The starting design is a 74-residue helical minibinder set against a MerR family transcriptional regulator from Actinomycetes.

Target: MQIGDVAERTSLSLRTIRHYEEVGLLPEAQRSPGGFRLYTEDAVTRLLLIKQMKPLDFTLEQMREILDVRQRLASPRCSDKTRAGLQATLEDYQRLADDKLTELRRKVEHAEAFAAHLREPLS

Starting design: GEEEMRAIAREVVASLTPEQLQLLYAEFTGELKNPEQRAKARELIREKLKELGMSDEEIAHQHDDMVYDVVDEQ

Folding the sequences together gives this model.
Amino acid sequence: MQIGDVAERTSLSLRTIRHYEEVGLLPEAQRSPGGFRLYTEDAVTRLLLIKQMKPLDFTLEQMREILDVRQRLASPRCSDKTRAGLQATLEDYQRLADDKLTELRRKVEHAEAFAAHLREPLS
Amino acid sequence: GEEEMRAIAREVVASLTPEQLQLLYAEFTGELKNPEQRAKARELIREKLKELGMSDEEIAHQHDDMVYDVVDEQ
């Protein structure tokens, strides 16, 4: 599929999709003989995961590793030994994501308290 | 090939007024929320490609990607 279809399916701008390619979060797209970028369903799945990770304040390297681990675990060519190591890494990131989610919830609570404060009458 | 399509994309961008360039840049960055404005951006590119002698079939293969590469370079 082409970049316009990807943008529509992900609700991301063309600039954002290209930025993710430039920084290595999304593998460089294959090119058609006419020179335009061709994207796979895996690219869309990867972009949707990046959207989910962005609010949790992962570093670029953490996001890249999470995406790589998930892709390698999905491969039928993954050996049992390699799978065990990748699963352990994924579990570490699951715990880190839980910690980041807890922090995000606290920020929401503080923001809600402030919004409620603004609705209090001045007198 | 790619070199020919990129050269065509440069001709398209070189032919744009500042207002037309801003419209394409706004589409590129996701700032156009109105479907009608997004359609205008797509139609503008298709009009320019047609002026350069491309057939409707050639245009349908979404040469927009390379035009937006050149827009990004501006």
């Amino acid at each position: 599929m082409q970049i316009g279809d990807v943008a529509e399916r992900t609700s991301l701008s063309l600039r954002t999709i290209r930025h993710y390619e430039e920084v290595g979060l999304l593998p460089e797209a294959q090119r058609s003989p006419g020179g335009f970028r061709l994207y796979t369903e895996d690219a869309v799945t990867r972009l949707l995961l990046i959207k989910q990770m962005k609010p949790l304040d992962f570093t670029l390297e953490q996001m890249r590793e999470i995406l790589d681990v998930r892709q390698r675990l999905a491969s039928p060519r993954c050996s049992d030994k390699t799978r065990a190591g990748l699963q352990a890494t994924l579990e570490d990131y699951q715990r880190l994501a839980d910690d980041k989610l807890t922090e995000l919830r606290r920020k929401v609570e503080h923001a809600e308290a402030f919004a409620a404060h603004l609705r209090e009458p001045l007198s | 090939g790619e070199e020919e399509m990129r050269a065509i994309a440069r001709e398209v961008v070189a032919s744009l007024t500042p207002e037309q360039l801003q419209l394409l840049y706004a589409e590129f960055t996701g700032e156009l929320k109105n479907p009608e404005q997004r359609a205008k951006a797509r139609e503008l590119i298709r009009e320019k490609l047609k002026e350069l002698g491309m057939s409707d079939e050639e245009i349908a293969h979404q040469h927009d990607d390379m035009v937006y590469d050149v827009v990004d370079e501006q």

On binder helix 2, F28 lies against target L14, R15 and R18, making backbone-to-backbone hydrogen bonds with the first two. On helix 5, D65 forms a salt bridge with target R37, D69 pairs with target R18 and R37, and M66 rests on G35 in a target loop. All structures and binding outcomes here are computed from models, not measured. Each step makes substitutions in the baseline, the best binder so far.

## Step 1: positions 28, 30, 66, 72

F28->N/G30->P/M66->S/D72->E replaces the ring on target L14, a glycine grazing target S13, the methionine on target G35 and an aspartate without a steady partner. Under this variant, interaction is predicted to be disfavoured. No reliable pose emerges; lost hydrophobic packing is one possible cause.

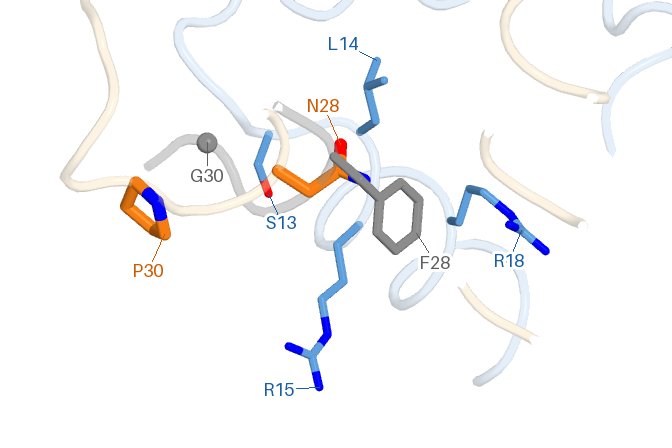
F28->N/G30->P overlaid on the earlier pose, with old side chains gray, new ones orange, and target S13, L14, R15 and R18 blue. The close-ups each come from a single predicted structure, whose polar contacts are dashed; the discussion ignores those that don't recur across predictions.

## Step 2: positions 5, 28, 62, 68

M5->L/F28->Y/Q62->P/Y68->I changes both rings on target L14, plus M5 near target G34 and Q62 on target Q2. Should it be adopted, the target is expected to be held more weakly. The binder's placement is uncertain, and no single substitution can be blamed.

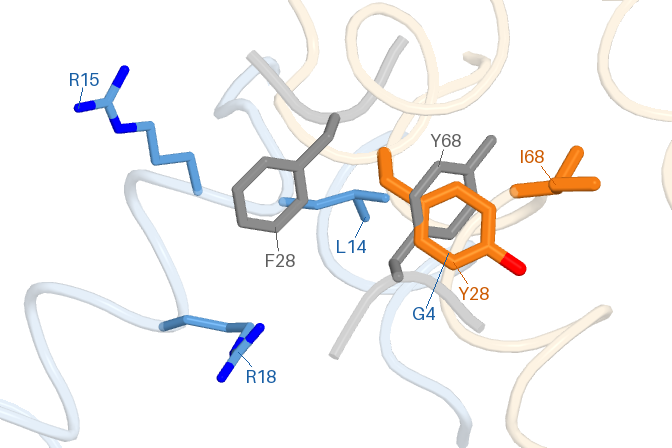
F28->Y/Y68->I overlaid on the earlier pose, beside target G4, L14, R15 and R18.

## Step 3: positions 1, 62, 72

In G1->S/Q62->T/D72->Y, the main contact at stake is Q62 on target Q2, since G1 only brushes target P33. The variant probably binds less strongly, according to the model. Without a dependable pose, contacts cannot explain why.

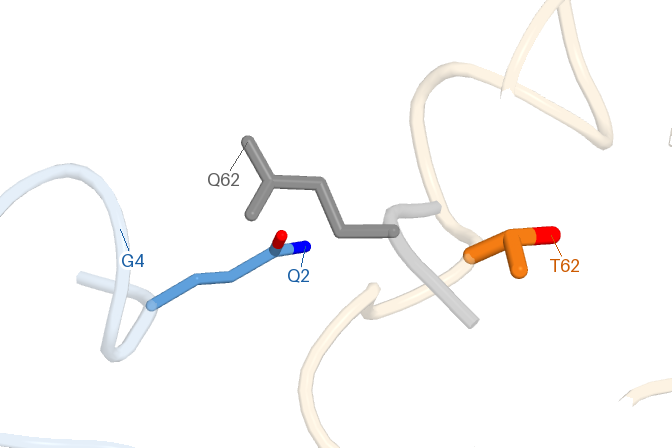
Q62->T beside target Q2 and G4.

## Step 4: positions 2, 28, 65, 66

E2->D/F28->Y/D65->R/M66->I alters both residues on target G35, the ring on target L14 and the acid paired with target R37. The prediction flags a possible affinity loss. The pose is unresolved, though an arginine facing target R37 would plausibly be repelled.

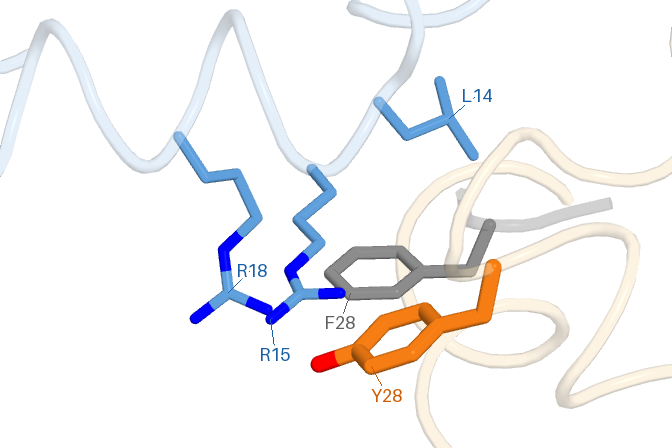
F28->Y overlaid on the earlier pose, beside target L14, R15 and R18.

## Step 5: positions 2, 62

E2->R/Q62->E changes the charge of residues touching target G35 and Q2, respectively. The modeled complex suggests looser binding than the baseline's. It gives no trustworthy contacts, but the arginine may add repulsion where binder R6 already approaches target R31.

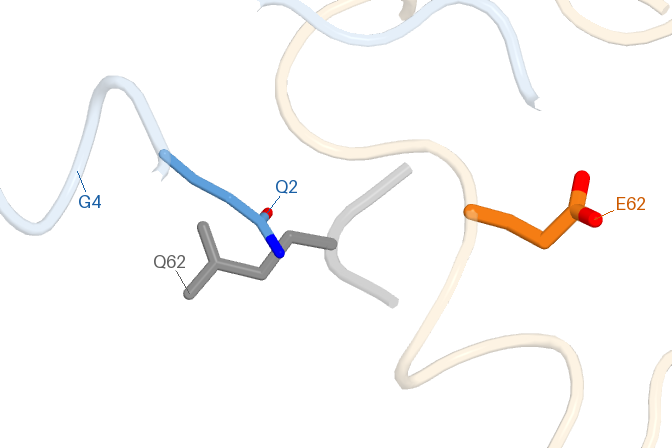
Q62->E overlaid on the earlier pose, beside target Q2 and G4.

## Step 6: positions 62, 72

Q62->M/D72->L puts hydrophobic side chains in place of the glutamine on target Q2 and an unengaged aspartate. Introducing them lowers predicted affinity. The binder finds no clear seat, so the cause stays open.

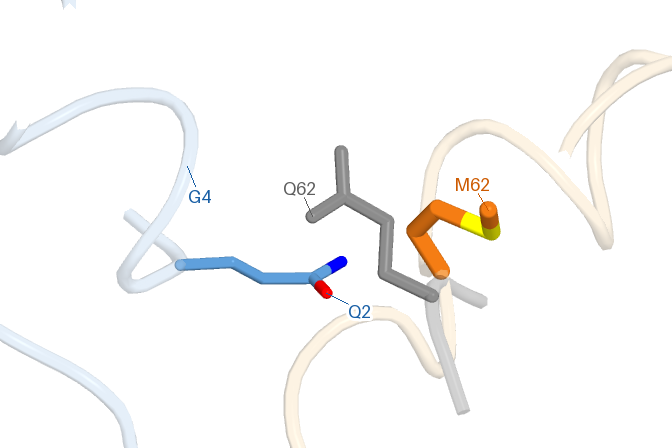
Q62->M beside target Q2 and G4.

## Step 7: positions 5, 28

M5->Q/F28->H adds polarity near target G34 and at the ring on target L14, R15 and R18. The computed interaction is less favourable under this variant. Its geometry is uncertain, but histidine may suit the target's leucine less well than phenylalanine does.

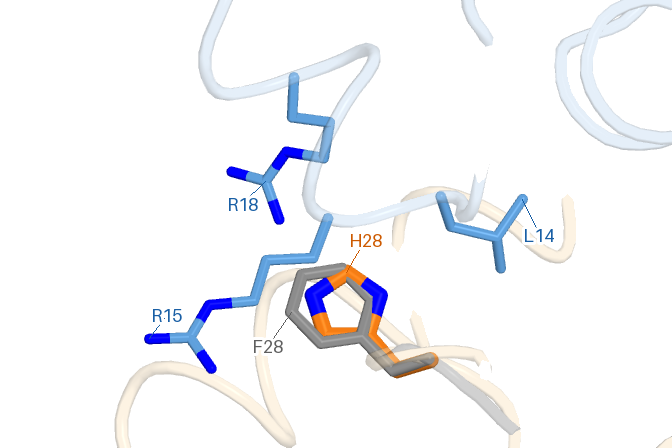
F28->H overlaid on the earlier pose, beside target L14, R15 and R18.

## Step 8: positions 29, 66

T29->W/M66->T enlarges a residue skimming target S13 and R15 and shortens the one on target G35. If adopted, it should weaken the predicted hold. No firm pose results; crowding at 29 and lost reach at 66 are both conceivable.

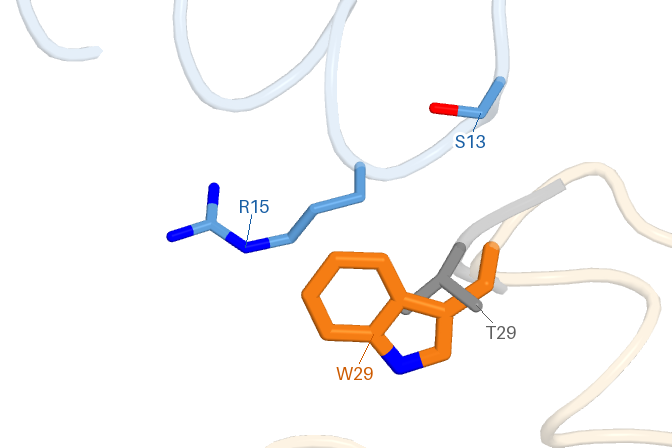
T29->W beside target S13 and R15.

## Step 9: positions 28, 65

F28->M/D65->L removes the ring on target L14 and the carboxylate on target R37. In the model, this variant probably binds less strongly. Its contacts are unreliable, but leucine cannot form the salt bridge, which may contribute.

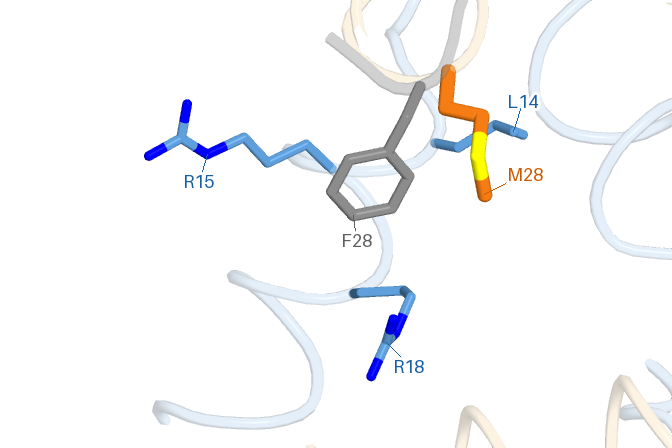
F28->M overlaid on the earlier pose, beside target L14, R15 and R18.

## Step 10: positions 65, 69

D65->E/D69->E lengthens the acids facing target R18 and R37. The prediction flags little or no change in affinity, so the starting design remains the baseline. Keeping the charges may be what matters, although this pose is also uncertain.

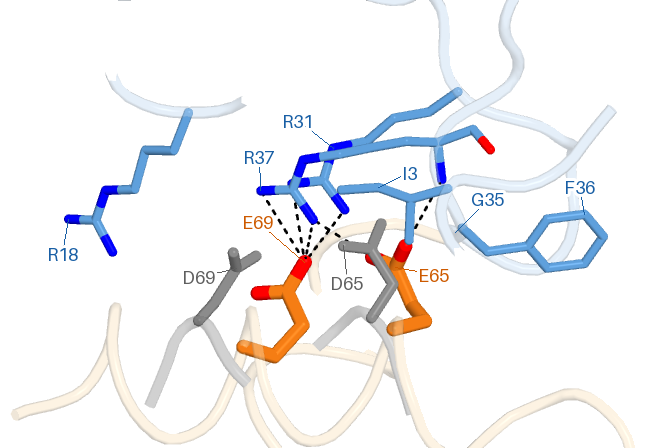
D65->E/D69->E among target I3, R18, R31, G35, F36 and R37.

## Step 11: positions 16, 27, 28, 66

L16->M/E27->Y/F28->Y/M66->Y changes two residues without steady contacts, along with F28 on target L14 and M66 on target G35. The modeled complex suggests tighter binding, and this becomes the baseline.

Binder Y27 now packs against target L14, while Y28 preserves the phenylalanine's contacts. Y66 hydrogen-bonds to target R31 and the target G35 backbone. Elsewhere, binder T29 meets target R15, binder R42 meets target G4, and binder R38 forms a salt bridge with target E8. The broader interface likely helps, though no substitution is isolated.

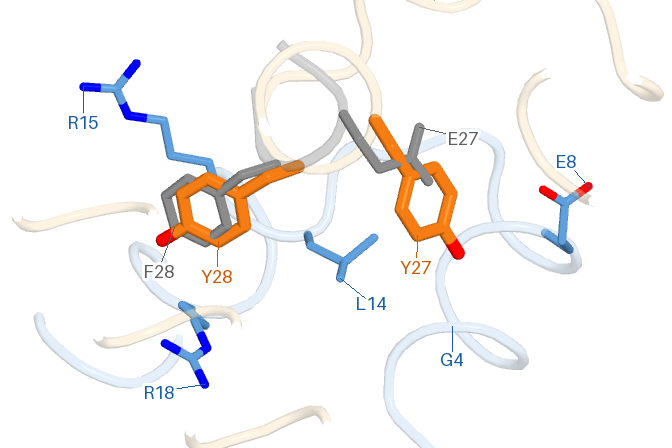
F28->Y/E27->Y beside target G4, E8, L14, R15 and R18.

## Step 12: positions 42, 60, 63, 68

R42->Y/A60->T/H63->S/Y68->F involves the arginine paired with target D5, an alanine whose backbone bonds to target Q2, a histidine grazing target F36, and the tyrosine on target I3 and L14. Introducing these sharply lowers predicted affinity. No convincing pose remains, perhaps partly because the salt bridge can no longer form.

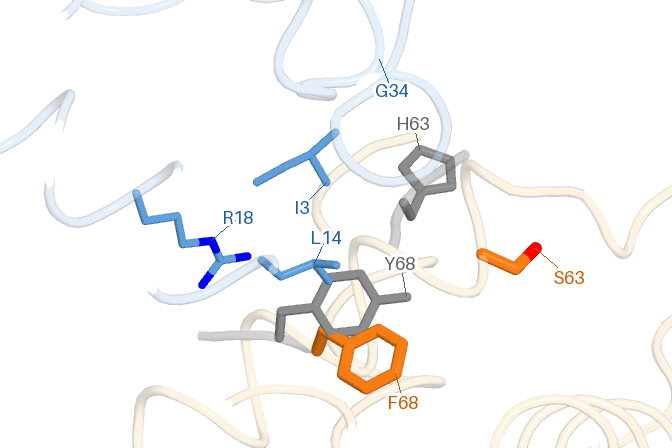
Y68->F/H63->S with target I3, L14, R18 and G34.

## Step 13: positions 28, 61, 62, 69

Y28->H/H61->F/Q62->E/D69->L replaces a ring on target L14, the histidine on target F36, its lightly engaged neighbour and an acid paired with target R18. Under this variant, interaction is predicted to be strongly disfavoured. Placement is unclear, but losing an acid beside the target's arginines could be costly.

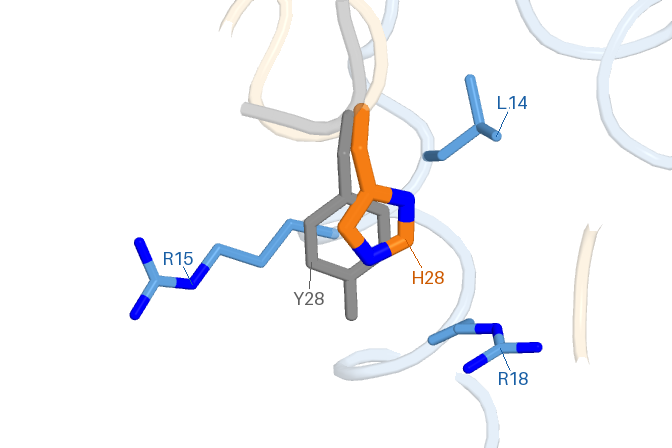
Y28->H overlaid on the earlier pose, beside target L14, R15 and R18.

## Step 14: positions 28, 65

Y28->I/D65->E changes the ring on target L14, R15 and R18 and the aspartate now bridging target R18, R31 and R37. Should it be adopted, the expected hold is far weaker. The model settles on no clear pose. Branched isoleucine may fit poorly, or the longer acid, tolerated in step 10, may suit this baseline less.

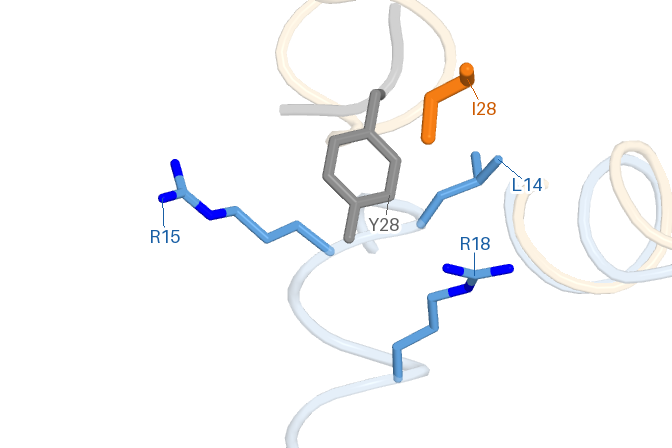
Y28->I overlaid on the earlier pose, beside target L14, R15 and R18.

## Step 15: positions 60, 62

A60->S/Q62->G alters the residue whose backbone bonds to target Q2 and a loop residue brushing target Q2 and F36. The modeled variant probably binds more strongly and is carried forward. Both positions keep their contacts, while binder Y66 trades its hydrogen bond to target R31 for one to the target G34 backbone. That explains little; glycine may let the loop sit more comfortably.

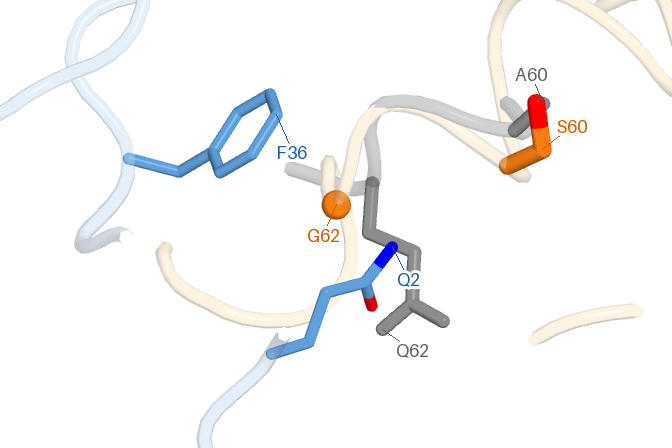
Q62->G/A60->S beside target Q2 and F36.

## Step 16: positions 63, 67

H63->W/V67->I enlarges two helix 5 residues, one hardly reaching target F36 and the other lacking steady contact. The prediction flags a possible affinity gain, and the baseline takes both.

W63 packs against target F36 and the pose shifts. Binder M5 also reaches that ring, and binder E2 pairs with target R31. Meanwhile Y27 leaves target L14, and Y28 loses its packing against target R15 and R18. Better burial of target F36 plausibly outweighs those losses.

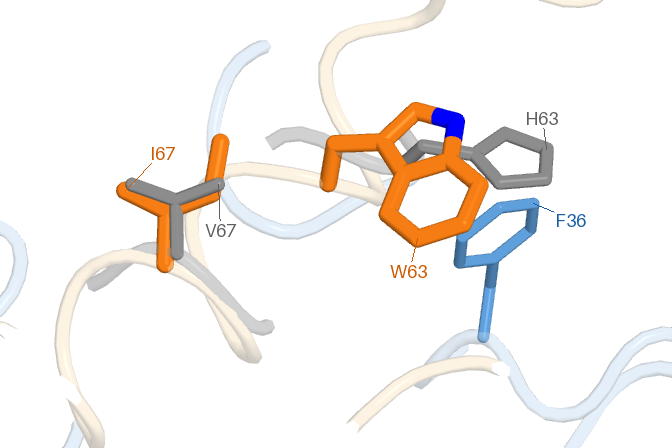
H63->W/V67->I beside target F36, with the old binder laid onto the new pose.

## Step 17: positions 28, 59, 66

Y28->F/I59->V/Y66->M restores two starting residues and trims one without steady contact. Beforehand, Y28 lies on target L14, and Y66 covers target G35 and F36, hydrogen-bonding in this pose to target R31 and G35. The modeled complex suggests tighter binding, making this the baseline.

F28 keeps the backbone bonds, and M66 keeps the packing without the hydrogen bonds. Binder Y27 regains target L14 and binder E2 settles against target G35, while binder H61 leaves target G4. Neither tyrosine hydroxyl seems essential here.

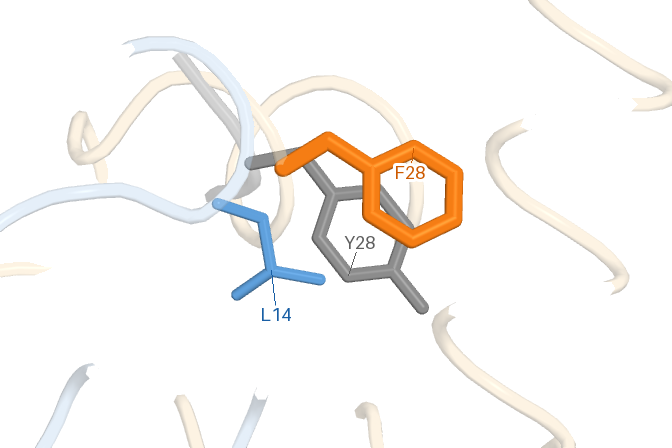
Y28->F beside target L14.

## Step 18: positions 28, 29

F28->A/T29->R removes a ring from target L14 and replaces the threonine on target R15. Introducing the pair greatly lowers computed affinity. A28 retains the backbone bonds but loses the packing, and R29 brings positive charge near target R15. Either could hurt, and binder Y68 picking up target L14 apparently does not compensate.

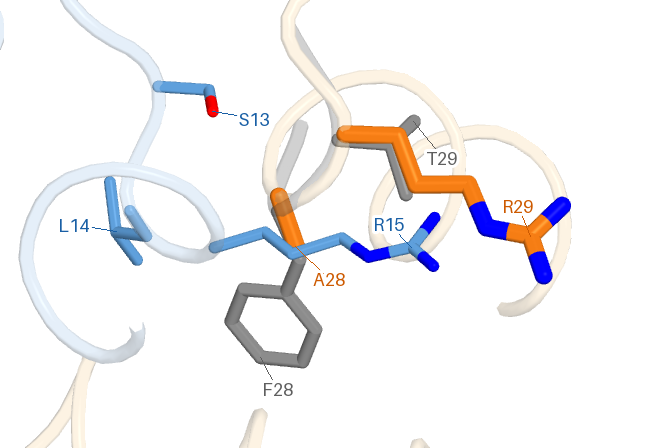
F28->A/T29->R beside target S13, L14 and R15.

## What the predictions favour

The best design comes from step 17, with a confidently modeled interface and far better predicted binding than the start. It carries L16->M/E27->Y/I59->V/A60->S/Q62->G/H63->W/V67->I.

Final design: GEEEMRAIAREVVASMTPEQLQLLYAYFTGELKNPEQRAKARELIREKLKELGMSDEEVSHGWDDMIYDVVDEQ

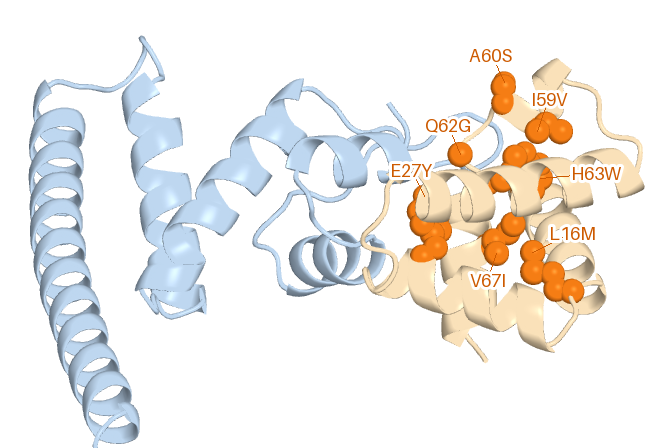
The final complex, with the target pale blue, the binder pale orange and side chains that differ from the start as orange spheres.

The predictions favour a binder that covers two hydrophobic residues and complements the surrounding charges. For target L14, that means phenylalanine or tyrosine at binder position 28, backbone-bonded to target L14 and R15, with Y27 alongside. For target F36 and its loop, it means a large aromatic at binder position 63, supported by M5, H61 and M66, with glycine at 62. Acids at binder positions 65 and 69 meet target R18 and R37, binder E2 meets target R31, and binder R38 and R42 pair with target E8 and D5.

The predictions disfavour variants with small, aliphatic or histidine side chains at binder position 28, without the charges at 42, 65 or 69, or with added arginines facing the target's own. Because substitutions always come in groups here, each single-position preference remains an inference.